# Fitting a nanobody to a Streptomyces HicB family protein

How can one binder suit a surface where greasy side chains lie among amides and charged groups? This site on a HicB family protein from Streptomyces spans strands, loops and helices. Covering its hydrocarbon is generally favorable, but any polar group that loses its water needs a new partner.

Target sequence: MITYKATAERRGPFWVVRVDGLPEGEQNTTQGLTWTEAHENARDLVSLVLGIDDDPAAYAVELLLAEASGRTTPTH

Starting nanobody (VHH): EVQLVESGGGLVQAGGSLRLSCAASGSDISNSNRGWYRQAPGKQRVVVASIYVSGRALYSNSVKGRFTISRDNAKNTVYLQMNSLKPEDTAVYYCWLLNADFDLYWGQGTQVTVSS

Backbone model:
């Protein structure tokens, strides 16, 4: 079973998530209003990109809190 | 900078339909995840629908089968078709955009009111 690592960062009302280990050039970001929702969406993203069933026996996603970023975000 | 402008909100009777639009302008908007969340007075924000660059859509369980999200990349606009509306759908609806550089933007919101 392959485990994909993903990192979550709080941005306004959202957790924004980047999933590691997906093929270059493919969608690798998703989001959620809650940690649980962000994790579920990250699993859905892996399923979508790889074309595999959302089966907990097939793969896992490990969602980790990202380190603080120096990146500037636009305000709204 | 990215600007998002929602439109299409209003008052509608239960069982009716509305179509929301969200036009995006600015830089770095073409390879973006788009979507909608809503917030009713005194309630927590909830995600309604999301659409990836590919056109693949995700929906919350409360709106599956009733709402459809779509995107027109030539116009940088996303739509939310809301059918079979219920009073519980009454909220301010905000569109959002997550670009490829991990920057998140959201609009000022549009009011949807569903009367019983």
């Amino acid at each position: 079973m392959i485990t994909y690592k993903a990192t979550a960062e709080r941005r306004g009302p959202f957790w924004v998530v980047r999933v590691d280990g997906l093929p270059e050039g493919e969608q690798n970001t998703t989001q959620g209003l809650t940690w649980t929702e962000a994790h579920e969406n990250a699993r859905d993203l892996v399923s979508l990109v790889l074309g595999i069933d959302d089966d907990p026996a097939a793969y896992a996603v490990e969602l980790l809190l990202a380190e603080a970023s120096g990146r500037t975000t636009p305000t709204h | 900078e990215v600007q998002l402008v929602e439109s299409g909100g209003g008052l509608v009777q239960a069982g009716g339909s509305l179509r929301l639009s969200c036009a995006a302008s600015g830089s770095d908007i073409s390879n973006s995840n788009r979507g909608w969340y809503r917030q009713a007075p005194g309630k927590q924000r909830v995600v309604v629908a999301s659409i990836y660059v590919s056109g693949r859509a995700l929906y919350s369980n409360s709106v599956k089968g009733r709402f459809t999200i779509s995107r027109d990349n030539a116009k940088n606009t996303v739509y939310l078709q809301m059918n079979s509306l219920k009073p519980e759908d009454t909220a301010v609806y905000y569109c959002w955009l997550l670009n490829a550089d991990f920057d998140l933007y959201w609009g000022q919101g549009t009011q949807v009111t569903v009367s019983s």

The structures are predicted, and every verdict on binding is computed from their interfaces rather than measured. Numbering is sequential along each chain, with no antibody scheme applied. Each design makes one replacement in the incumbent, the best nanobody so far.

## 1. N33R

What does N33R, a long cation for a small amide in CDR1, do?

Prediction: It underperforms the starting design in silico. The binder's N33 hydrogen-bonds to target Q27, Q31 and the backbone of T29. Arginine may be too long for this network, though the variant cannot be placed reliably.

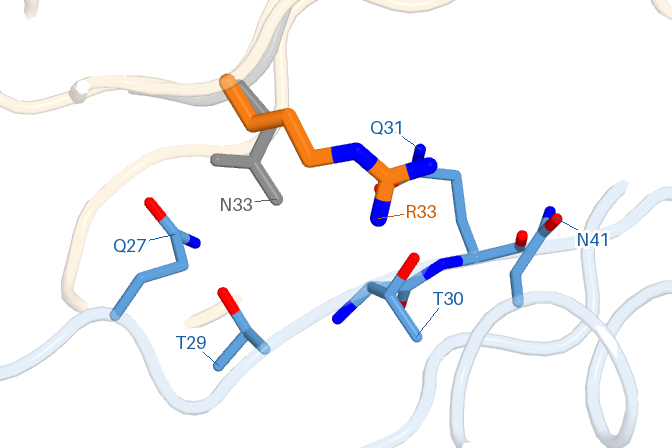
N33R laid onto the earlier pose, with the old side chain gray, the new one orange, and target residues including Q27, T29 and Q31 blue. Dashes in these pictures mark polar contacts in a single prediction; the text goes by what most predictions agree on, which may be fewer bonds.

## 2. Y52N

How does Y52N, which exchanges a CDR2 ring for an amide, fare?

Prediction: In silico, it underperforms. The tyrosine lies against target Q27, T30, L45 and L48 and hydrogen-bonds to T30. Asparagine probably cannot cover that span, and its modelled pose is uncertain.

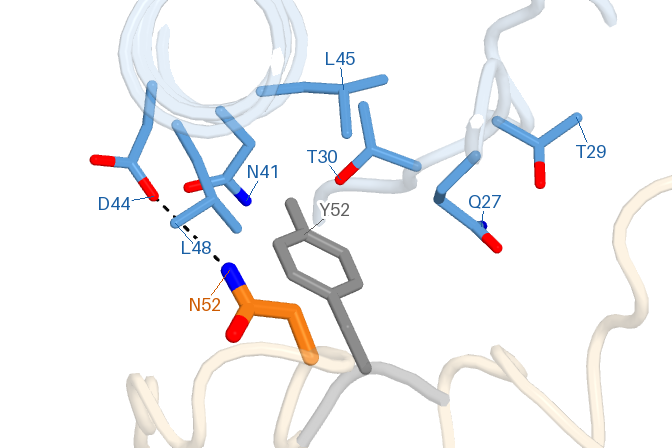
Y52N beside target Q27, T30, L45 and L48.

## 3. F102W

What follows when F102W enlarges a CDR3 ring?

Prediction: The design roughly ties the incumbent and is set aside. Both residues contact target V16, V17 and R18 and form a backbone hydrogen bond to R11. Tryptophan trades target T29 for E9, apparently an even exchange.

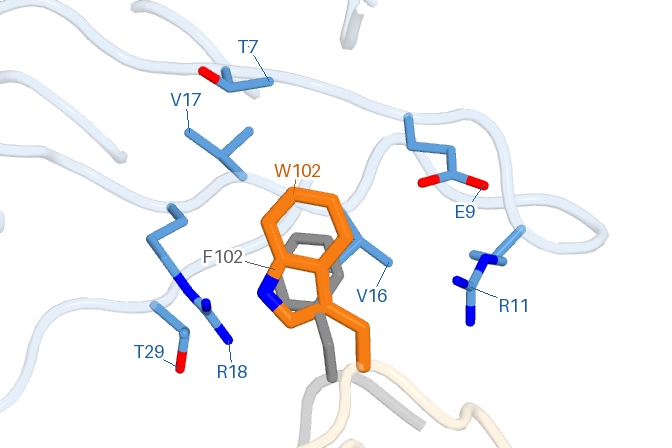
F102W near target E9, V16, R18 and T29.

## 4. N33H

How does a polar ring in CDR1, N33H, compare?

Prediction: Histidine underperforms in silico. No dependable pose emerges, but it may be unable to reproduce asparagine's hydrogen-bond geometry with target Q27, T29 and Q31.

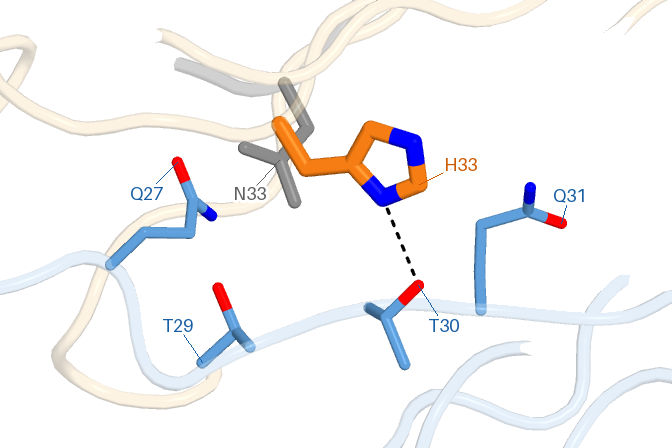
N33H with target Q27, T29 and Q31.

## 5. F102L

What happens when F102L makes this CDR3 side chain aliphatic?

Prediction: It far outperforms the starting design in silico and becomes the incumbent. Leucine keeps phenylalanine's contacts with target V16, V17, R18 and T29, and the backbone bond to R11. Binder A100 gains a backbone hydrogen bond to target R18, suggesting that leucine lets the loop settle against the strand.

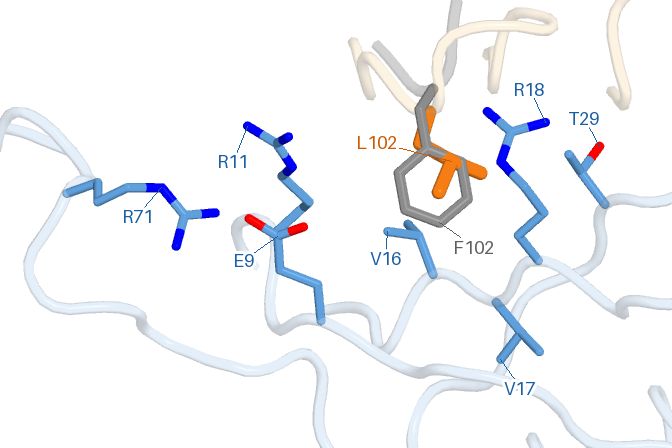
F102L among target R11, V16, R18 and T29.

## 6. L98E

What is the effect of L98E, a negative charge in CDR3?

Prediction: The design underperforms by a wide margin in silico. Leucine rests on target V16 and Q31, whereas glutamate only grazes V16. Contacts appear elsewhere, including a salt bridge from binder R56 to target E26, but binder N33 loses its hydrogen bonds. A carboxylate probably resists burial here.

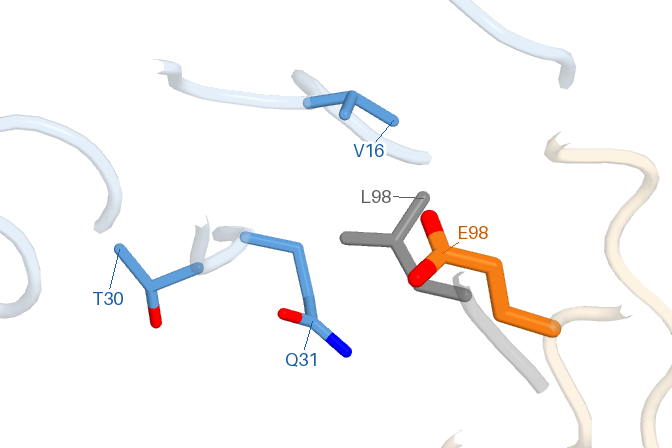
L98E near target V16, T30 and Q31.

## 7. V53Y

Does V53Y, a larger side chain in CDR2, change the standing?

Prediction: It comes out about level in silico, so valine stays. Valine scarcely reaches target Q27. Tyrosine leans on it and adds hydrogen bonds to Q27 and the target's E26 backbone, while binder S54 also bonds to Q27. Such bonds may merely replace those made with water.

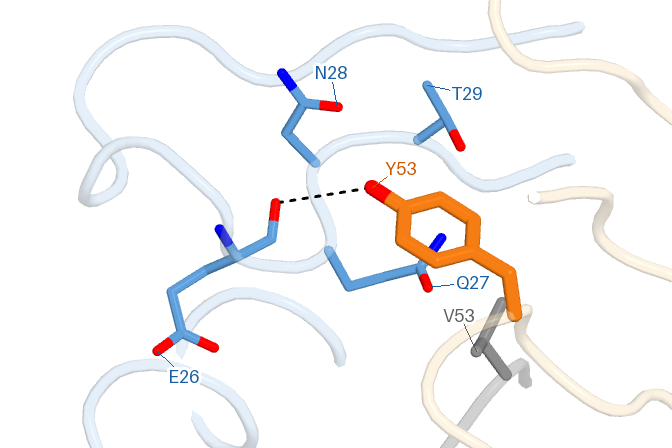
V53Y beside target E26 and Q27.

## 8. L104P

What comes of constraining the CDR3 backbone with L104P?

Prediction: Proline underperforms in silico. Like leucine, it touches target R11 and F14. New hydrogen bonds form elsewhere, but the one from binder A100 to target R18 disappears, hinting at an unhelpful change in loop shape.

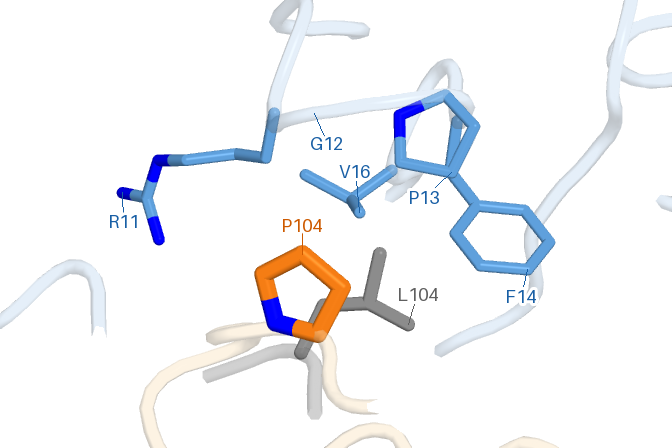
L104P with target R11 and F14.

## 9. L102V

How does L102V, one carbon shorter, fare in CDR3?

Prediction: In silico, it severely underperforms. Leucine reaches target V16, V17, R18 and T29, while the valine design has no trustworthy pose. Shorter reach or branching next to the backbone could be responsible.

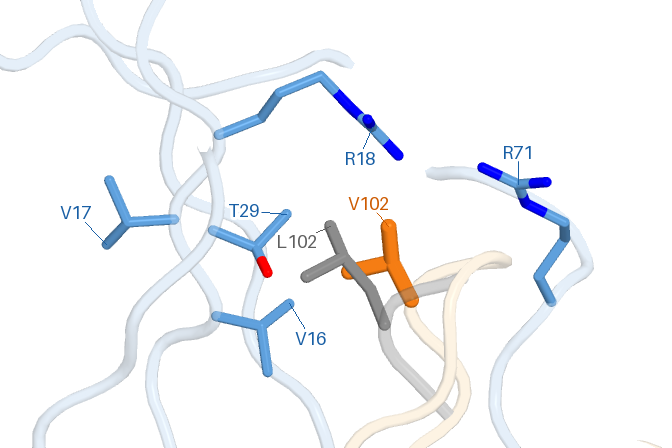
L102V near target V16, V17, R18 and T29.

## 10. V53P

What does a proline in CDR2, V53P, do?

Prediction: This design outperforms the incumbent in silico, and V53P is carried forward with F102L. Valine and proline both just brush target Q27, so contacts do not explain the gain. Proline may steady a useful loop conformation.

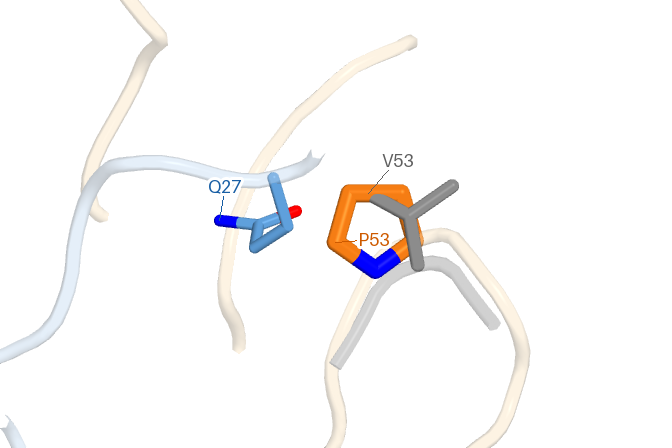
V53P beside target Q27.

## 11. Y52G

What if Y52G removes the neighboring CDR2 side chain?

Prediction: Glycine underperforms heavily in silico. The complex cannot be modelled with confidence, plausibly because nothing replaces tyrosine's hydrogen bond to target T30 or its cover over L45 and L48.

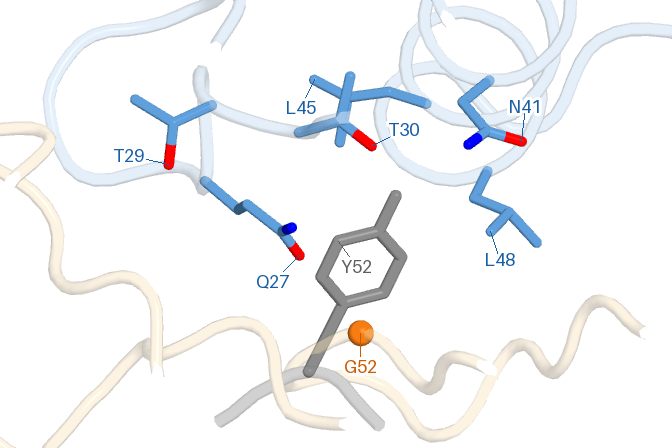
Y52G with target T30, L45 and L48.

## 12. L104S

How does L104S, a small polar replacement in CDR3, compare?

Prediction: It greatly underperforms in silico. Serine keeps leucine's contact with target F14 but loses R11. The nanobody shifts, and its framework residues Y37 and R45 leave target P13, suggesting that leucine helps seat the wider interface.

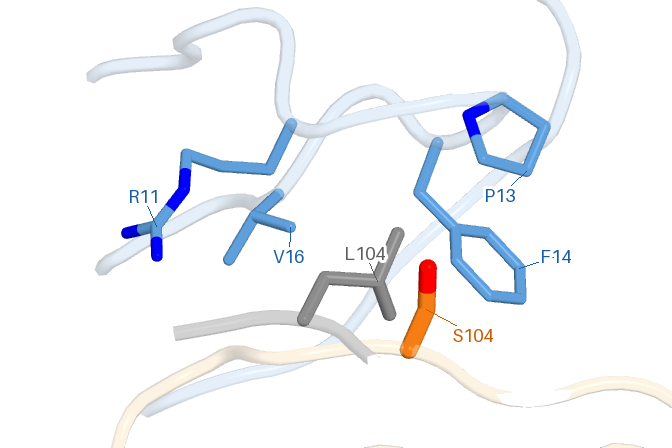
L104S near target R11, P13 and F14.

## 13. L98P

What happens with L98P, a cyclic residue in CDR3?

Prediction: By a large margin, it underperforms in silico. Its placement is unreliable, but proline may both distort the backbone and forfeit leucine's fit against target V16 and Q31.

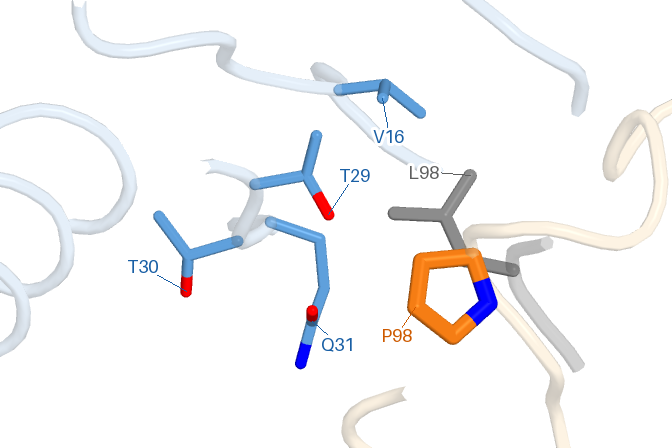
L98P beside target V16 and Q31.

## 14. L98E

How does L98E in CDR3 fare now that the incumbent carries P53?

Prediction: Glutamate again underperforms sharply in silico. It only skims target V16 and Q31, where leucine sat snugly. Despite new contacts elsewhere, binder N33 loses its bonds to target Q31 and the T29 backbone.

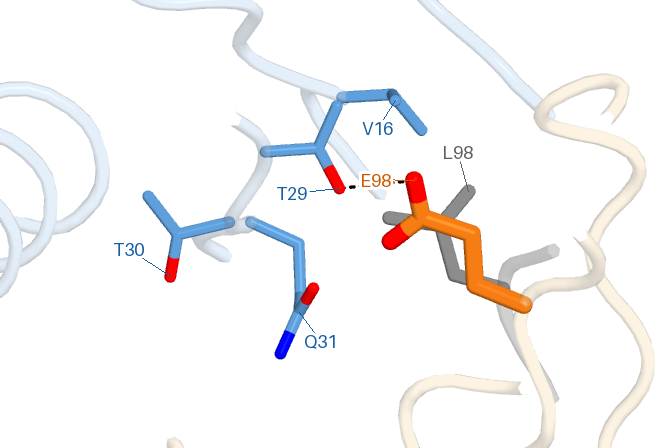
L98E with target V16, T29, T30 and Q31.

## 15. L104A

What does L104A, small but still nonpolar, do in CDR3?

Prediction: In silico, alanine far underperforms leucine. Contact with target F14 is lost, and that with R11 becomes marginal. Taken with serine and proline, this suggests that the position needs hydrophobic reach.

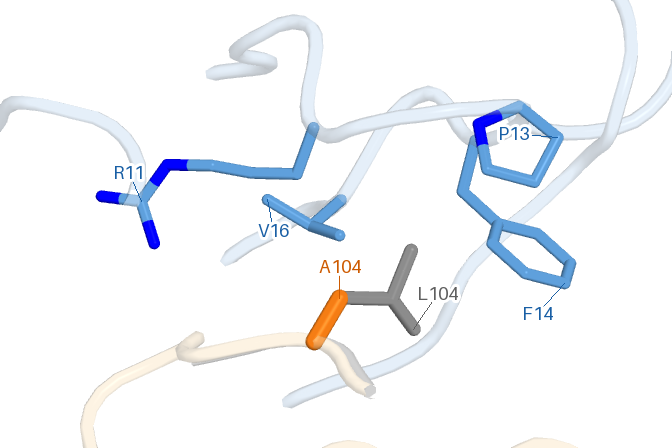
L104A near target R11 and F14.

## 16. R56Y

What follows when R56Y swaps a CDR2 charge for a ring?

Prediction: The design outperforms the incumbent in silico and takes its place. Both side chains lie against target L48, so the contacts alone give no reason. An uncharged ring may suit that greasy helix residue better.

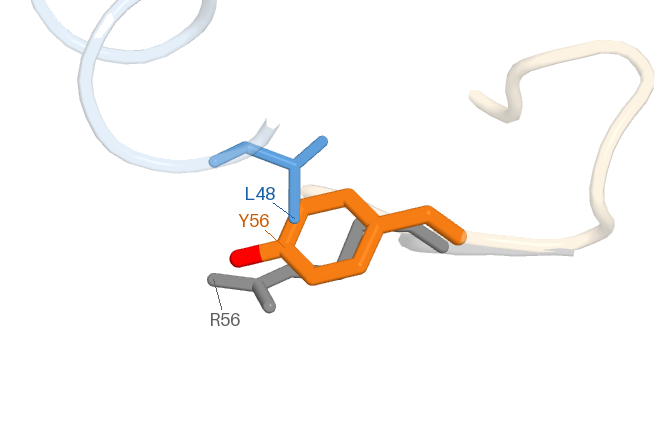
R56Y beside target L48.

## 17. L102Q

How does an amide in CDR3, L102Q, compare?

Prediction: Glutamine underperforms in silico. It retains leucine's backbone bond to target R11 and contacts with V16 and R18, but loses T29. Hydrogen bonds from binder N33 to target T29 and binder A100 to target R18 also vanish, perhaps because the polar tip seats the loop differently.

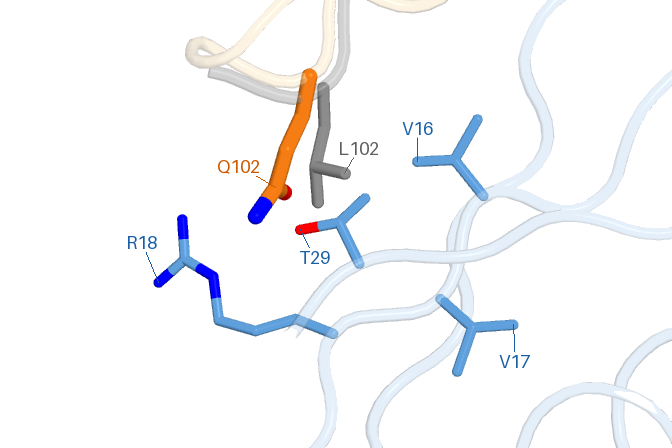
L102Q near target V16, R18 and T29.

## What this target wants

The best design carries F102L, V53P and R56Y. It far outperforms the start in silico, with a confidently predicted interface.

Final sequence: EVQLVESGGGLVQAGGSLRLSCAASGSDISNSNRGWYRQAPGKQRVVVASIYPSGYALYSNSVKGRFTISRDNAKNTVYLQMNSLKPEDTAVYYCWLLNADLDLYWGQGTQVTVSS

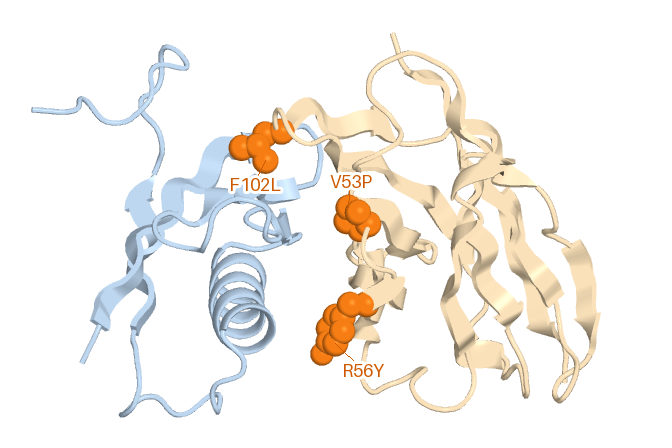
The final complex, with the target pale blue, the binder pale orange, and the side chains changed by F102L, V53P and R56Y as orange spheres.

In CDR3, the predictions favor leucines at binder positions 98, 102 and 104, covering the target strands around R11, F14 and V16. Backbone hydrogen bonds join binder L102 to target R11 and binder A100 to target R18. Shape appears decisive at 102, where aromatic rings, valine and glutamine all fare worse.

In CDR1 and CDR2, they favor a small amide at 33 for target Q27, T29 and Q31, and tyrosine at 52 to span target T30, L45 and L48. Proline is preferred at 53 and tyrosine at 56. Binder Y37, R45, V47, W96 and W106 gather around target P13 and F14, though no replacement tests them.

The predictions argue against bulkier residues at 33, losing the ring at 52, glutamate or proline at 98, and short side chains or proline at 104.